Substitutions in a nanobody against a Helicobacter OB domain protein

The target is the transport-associated OB type 1 domain-containing protein from Helicobacter: MNQLKAQIISLQESENILFIKMSAQDYCFSAVGLGGDYVLWEQVDLCFKESDVMLAHPKSAGLISARNKFLSPILHIEHNGVLARVEFDVLETKVCALITYEALRELQVEQHDKFYWFVKSSDLIVQKRA

The starting nanobody, numbered sequentially along the chain, is: QVQLQESGGGLVQPGGSLRLSCAASGSLSIFYPMGWYRQAPGKQRELVAAIWLGGGTTYADSVKGRFTISRDNAKNTVYLQMNSLKPEDTAVYYCTAVLRLNNRFYWGQGTQVTVSS

Predicted starting complex, target first:
């Protein structure tokens, strides 16, 4: 489970659906949620599964529907022949992606390379602190 | 290569007005959002105002009704009109923009705004 400290910088609501924008480190994240009593400027925990993180080659980052797309260097790669865990340097924190080993090889993912990683707004969980 | 150039800061009396400008090195359409943060001595940096590609705006509660953010796409420039300035508004004001491609915040160099008698 990835977890980042974040601050809410925009709230937009329609029919009990919230579109939440947050700053975390030096990045902007977007989440979609149902209801809740979030307030602007609130400090929250931003959580998402490692298995919900996708990668794209730097030259293949075209138009995609995922609103949370980032470019980061890779710190570490672990694999067991079936799964691969890729750890990204996201400034003062780390973000991990769990992908198949086959995908790792096909994308030619190497340590210290920069790759796009992304996660859909609906896959983010915004947790209130306290 | 993202470059943001701020201008328009200065010294002003309480109740006065200033207009900050932020010129971007390219089309504003590559950013979502652009905005202004400020940092007073000894305090954390805080969001003042943001403007989104579709024209929506967000303001800090402390500036709502006094500050207005706007954009001029033809000039690749975002403005912050600051009215009814208070000593509490004294800070370094930073232009910021989030590049749509990677969701990274980019920052200008900062411009000092001082509200004092």
């Amino acid at each position: 489970m990835n977890q980042l400290k974040a601050q809410i910088i925009s709230l937009q609501e329609s029919e009990n659906i919230l579109f939440i924008k947050m700053s975390a480190q030096d990045y902007c994240f977007s989440a979609v949620g149902l209801g809740g009593d979030y307030v602007l400027w609130e400090q929250v925990d931003l959580c998402f599964k490692e298995s919900d993180v996708m990668l794209a080659h730097p030259k293949s980052a075209g138009l995609i529907s995922a609103r949370n797309k980032f470019l980061s260097p890779i710190l570490h790669i672990e694999h067991n022949g079936v799964l691969a865990r890729v750890e990204f340097d996201v400034l003062e924190t780390k973000v991990c992606a769990l992908i198949t080993y086959e995908a790792l090889r096909e994308l030619q993912v190497e340590q210290h390379d920069k790759f796009y990683w992304f996660v859909k707004s609906s896959d983010l969980i915004v947790q209130k602190r306290a | 290569q993202v470059q943001l150039q701020e201008s328009g800061g200065g010294l002003v009396q309480p109740g006065g007005s200033l207009r900050l400008s932020c010129a971007a090195s390219g089309s504003l359409s590559i950013f979502y959002p652009m905005g202004w943060y400020r940092q007073a001595p000894g305090k954390q940096r805080e969001l003042v105002a943001a403007i989104w590609l579709g024209g929506g705006t967000t303001y800090a509660d402390s500036v709502k009704g006094r500050f207005t953010i706007s954009r001029d796409n033809a000039k690749n420039t975002v403005y912050l009109q600051m009215n009814s300035l208070k000593p509490e508004d004294t800070a370094v004001y930073y232009c910021t923009a989030v590049l749509r491609l990677n969701n990274r915040f980019y920052w200008g160099q900062g411009t000092q705004v001082t509200v004092s008698s």

All structures here are computed, and each verdict rests on a predicted interface score, not on a measured affinity.

What happens when the nanobody takes T58I, in CDR2? Predicted binding is weaker, and the starting design remains the parent. Thr58 rests against Leu40 and Trp41 of the target, nonpolar neighbors that might seem to invite isoleucine. The mutant cannot be placed reliably on the target, however, so its contacts are unknown. Isoleucine trades threonine's hydroxyl for a larger hydrocarbon branch, and the site may need the smaller size, the polar group or both.

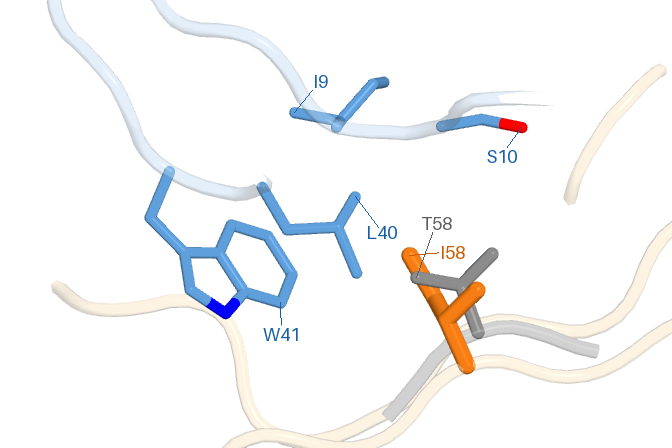
T58I near target residues Ile9, Ser10, Leu40 and Trp41, with the old side chain in gray, the new one in orange and the target's residues in blue. Dashes in these pictures mark polar contacts in a single prediction; the text goes by what most predictions agree on, which may be fewer bonds.

How does a mutant combining T58R in CDR2 with F105Y in CDR3 fare? It is far inferior by the score, and neither substitution is kept. In the parent, Phe105 lies against the target's Ser23, Asp26, Tyr27 and Cys28, and its backbone hydrogen-bonds to that of Asp26. The mutant has no dependable modelled position. Tyrosine adds a hydroxyl to a well-surrounded ring, while arginine brings a long, charged chain next to the target's Leu40 and Trp41. Either could be disruptive, and this pairing cannot separate them.

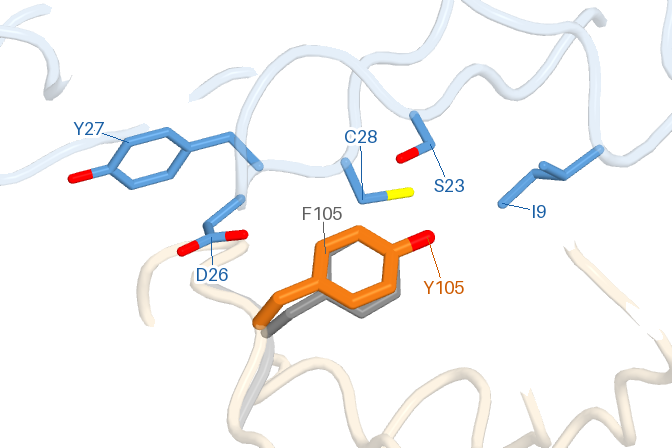
F105Y with target residues Ile9, Ser23, Asp26, Tyr27 and Cys28.

What does W52Q, in CDR2, do? Predicted binding is essentially unchanged, so the parent stays. Trp52 sets its broad ring against Ser10 and Lys21 of the target, whereas Gln52 gives up that packing and hydrogen-bonds to Lys21. The polar contact plausibly makes up for the lost surface. Elsewhere in this mutant, the nanobody's Arg100 comes close to the target's Arg67, putting like charges side by side.

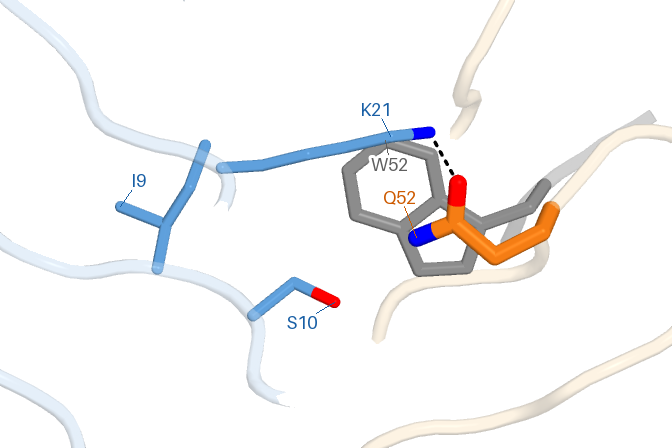
W52Q with target residues Ile9, Ser10 and Lys21.

What follows from R100E, in CDR3? This mutant is superior by the score and becomes the parent. Arg100 has no consistent contact with the target, but Glu100 forms a salt bridge with the target's Arg67. Reversing the charge probably turns an unfavorable neighbor into a partner. Other contacts shift too: the nanobody's Trp52 gains contact with the target's Ile9, its Tyr32 leaves Lys21, and its Trp107 loses a hydrogen bond to Asp26. The gain comes despite those losses.

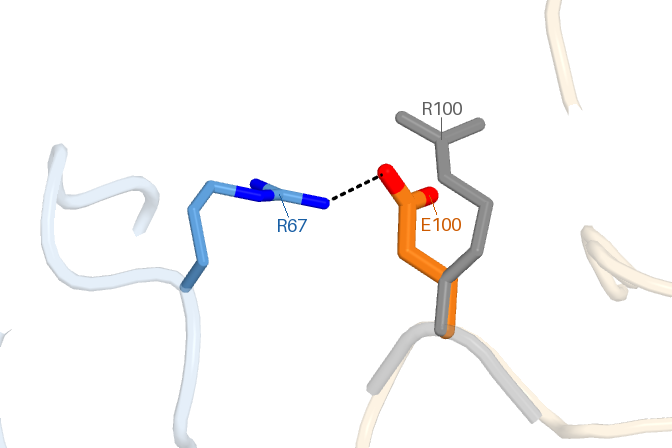
R100E with target residue Arg67.

With Glu100 in place, what is the effect of T58P in CDR2? Predicted binding is much weaker, and the substitution is dropped. In this parent, Thr58 hydrogen-bonds to the backbone of the target's Ile9 as well as lying against Leu40 and Trp41. The proline mutant yields no trustworthy arrangement of the complex. Proline restricts the backbone and, like isoleucine and arginine, lacks a hydroxyl. A reasonable inference covering all three is that the site favors a compact side chain able to hydrogen-bond at short range.

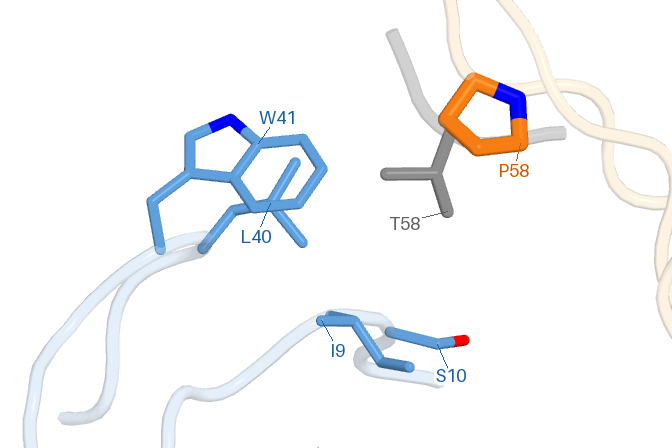
T58P with target residues Ile9, Ser10, Leu40 and Trp41.

How do Y59W in CDR2 and F105N in CDR3 perform together? The score puts this mutant far below the parent, which is retained. The nanobody's Tyr59 only grazes the target's Leu40 and Trp41, while Phe105 is closely engaged with Ser23 and the stretch from Asp26 to Cys28. Where the mutant would sit is uncertain. Replacing the phenyl ring with a small polar amide probably sacrifices packing, but the bulkier tryptophan at position 59 could also contribute.

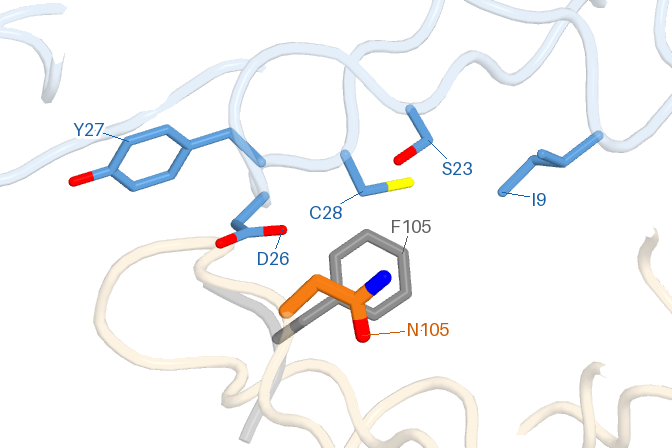
F105N with target residues Ile9, Ser23, Asp26, Tyr27 and Cys28.

What about F105E by itself? It is far inferior by the score and is not carried forward. This time the loss belongs to position 105 alone. No reliable complex emerges, so the explanation has to come from the parent, where the ring lies against the target's Ser23, Asp26, Tyr27 and Cys28. Glutamate removes that flat, nonpolar surface and would put a negative charge near Asp26. Together with the tyrosine and asparagine mutants, this suggests a site suited to an unadorned aromatic ring.

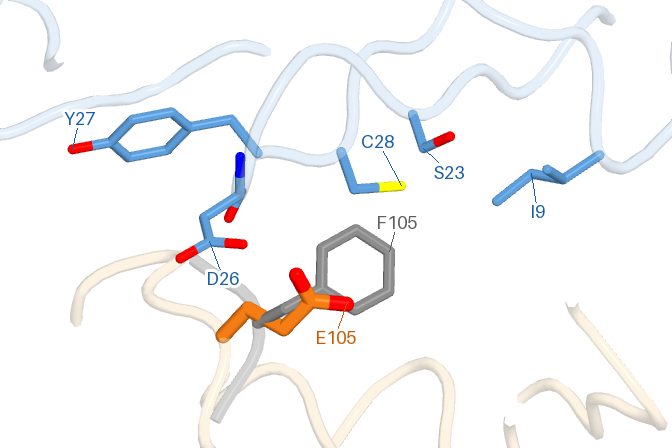
F105E, laid onto the parent's pose, with target residues Ile9, Ser23, Asp26, Tyr27 and Cys28.

What comes of pairing L53E in CDR2 with N102D in CDR3? Predicted binding is stronger, and both substitutions pass into the new parent. Leu53 makes no steady contact, whereas Glu53 forms a salt bridge with the target's Arg67. Asp102, like the asparagine before it, only brushes the target's Tyr27, Lys69, Phe70 and Leu71, although its charge may suit the nearby lysine. The salt bridge is the more visible change, but neither substitution is tested alone, so the credit stays with the pair.

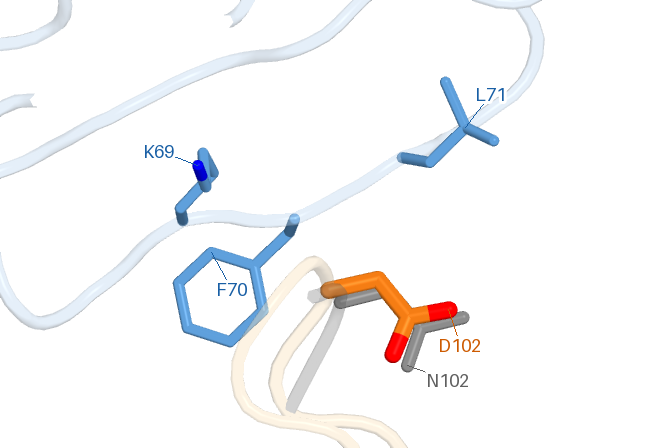
N102D with target residues Lys69, Phe70 and Leu71.

How does L101I, in CDR3, compare? The mutant is about level with the parent by the score and is not adopted. Leu101 makes glancing contact with the target's Ala61, Lys69 and Tyr116, and Ile101 does so with just Lys69 and Tyr116. These side chains are equal in size and similarly nonpolar, differing in where they branch. Such a loosely held position seems to have little preference between them.

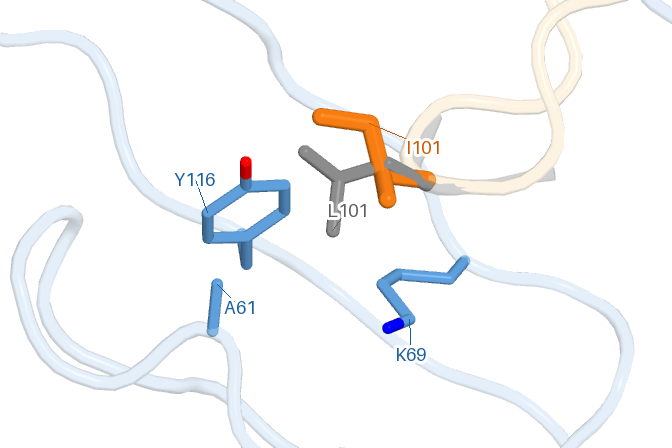
L101I with target residues Ala61, Lys69 and Tyr116.

What is the result of R104E, also in CDR3? Predicted binding becomes much weaker, so Arg104 stays. In this parent it forms a salt bridge with the target's Asp26 and lies along Tyr27. The mutant's placement is too uncertain to read contacts from, but glutamate would probably replace attraction to Asp26 with repulsion and offer less surface to the tyrosine. This is the same exchange as at position 100 with the opposite result, apparently because the neighboring target charge is opposite.

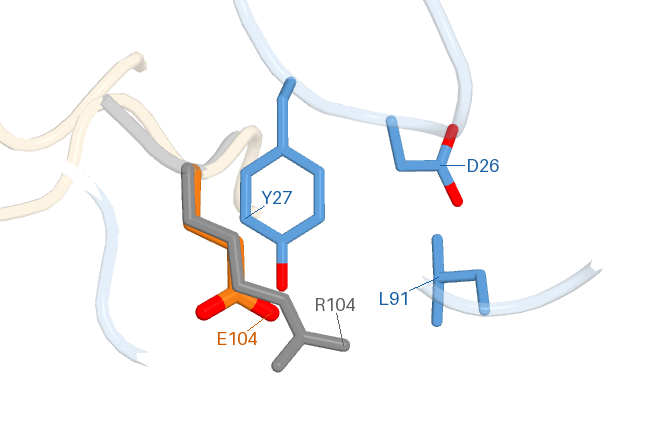
R104E with target residues Asp26, Tyr27 and Leu91.

What does P33G, in CDR1, bring? The mutant is superior by the score and takes over as the parent. Neither Pro33 nor Gly33 is in steady contact with the target, so direct contacts do not explain the gain. The adjacent nanobody residue, Tyr32, does come to rest against the target's Arg67. Exchanging rigid proline for flexible glycine may let the loop settle differently and bring that ring into reach.

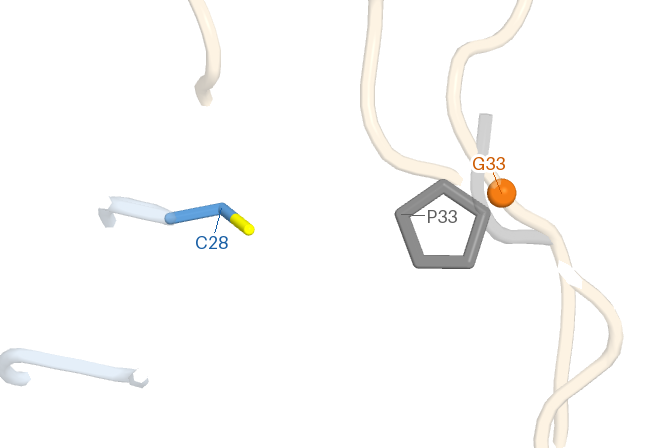
P33G with target residue Cys28.

How does the design respond to N103Y in CDR3? Predicted binding is weaker, and the parent is unchanged. Asn103 hydrogen-bonds to the backbone of the target's Arg67 and Lys69, touches Phe70, and pairs its own backbone with that of Cys28. Tyr103 keeps the Cys28 pairing, hydrogen-bonds to Arg67 and presses against Arg67, Lys69 and Phe70, but the bonds to the Arg67 and Lys69 backbone are gone. The nanobody's Tyr32 also loses Arg67, and its Leu101 loses Tyr116, which it lies against in this parent. The extra bulk seems a poor trade for a small amide that can reach the target's main chain.

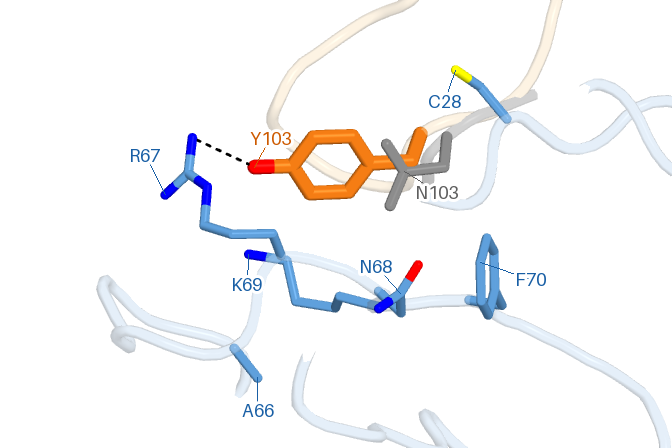
N103Y with target residues Cys28, Ala66, Arg67, Asn68, Lys69 and Phe70.

What if G54D in CDR2 is combined with L101I in CDR3? This mutant is superior by the score, and the parent now carries both substitutions. Gly54 has no regular contact, and Asp54 only skims the target's Gln12. Ile101 rests against the target's Tyr116, just as Leu101 does. The earlier neutral result for L101I hints that the aspartate matters more, but that test used a different parent and G54D is never tried alone. These small contact changes do not clearly account for the gain.

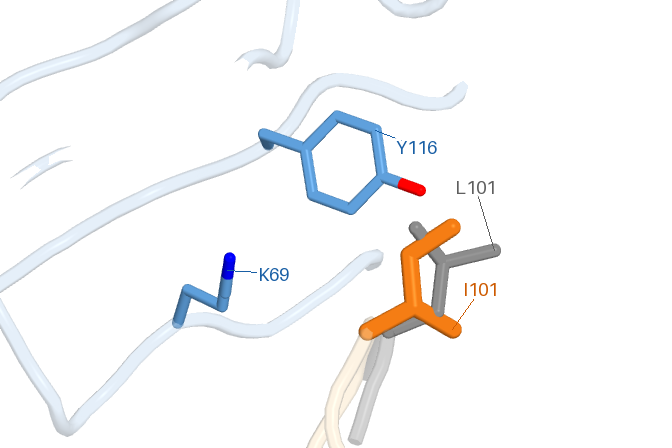
L101I with target residues Lys69 and Tyr116.

Where does G56S, in CDR2, leave the design? Predicted binding stays about the same, and Gly56 is retained. Glycine here makes no lasting contact, while Ser56 hydrogen-bonds to the target's Gln12, and the nanobody's Trp52 gains contact with Cys28. Added contacts need not improve a design. A hydrogen bond at an exposed site may simply replace one to water, leaving little net benefit.

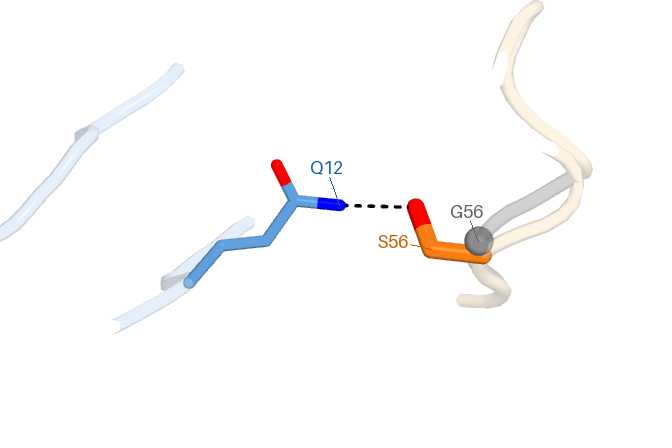
G56S with target residue Gln12.

What happens when N103Y and F105S are made together in CDR3? The mutant is far inferior by the score and is set aside. In the parent, Asn103 hydrogen-bonds to the target's Cys28, Arg67 and Lys69, and Phe105 covers Ser23 and Asp26 through Cys28. The mutant has no reliably predicted position on the target. N103Y alone is unfavorable in an earlier parent, and serine is too small to replace the ring's packing, so both probably contribute, in unknown shares.

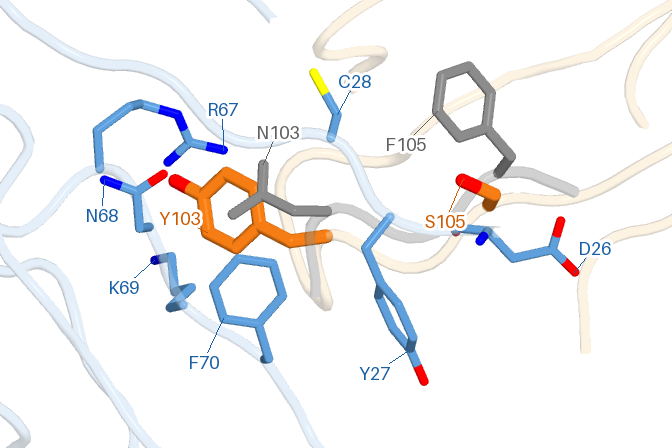
N103Y and F105S, laid onto the parent's pose, with target residues Asp26, Tyr27, Cys28, Arg67, Asn68, Lys69 and Phe70.

The best design overall carries P33G, L53E, G54D, R100E, L101I and N102D. It is far superior to the start by the score, and its interface is predicted with confidence. Its sequence is: QVQLQESGGGLVQPGGSLRLSCAASGSLSIFYGMGWYRQAPGKQRELVAAIWEDGGTTYADSVKGRFTISRDNAKNTVYLQMNSLKPEDTAVYYCTAVLEIDNRFYWGQGTQVTVSS

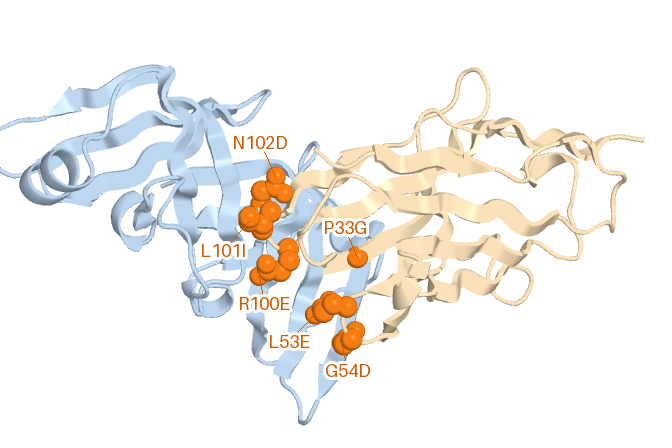
The whole final complex, with the target in pale blue, the nanobody in pale orange and the side chains that differ from the start as orange spheres.

The predictions favor a binder that holds the target's strand around Cys28 with CDR3. That means a small amide at position 103 to hydrogen-bond to the backbone of Arg67 and Lys69, arginine at 104 beside Asp26 and Tyr27, and phenylalanine at 105, supported by Val98 against Cys28. At the patch formed by the target's Ile9, Leu40 and Trp41, they favor the compact, hydroxyl-bearing Thr58, with framework Leu47 alongside. Position 52 accepts tryptophan or glutamine near the target's Lys21, and position 101 accepts leucine or isoleucine near its Tyr116.

Near the target's Arg67 the predictions favor negative charge, most clearly Glu100, which keeps its salt bridge in the final model. Glycine at 33 is also favored, perhaps by letting the nanobody's Tyr32 reach the same arginine. The acidic residues at 53, 54 and 102 are supported only as parts of pairs. The changes to avoid are positive charge facing the target's Arg67, negative charge facing its Asp26, a bulky ring at binder position 103, and replacement of Thr58 or Phe105.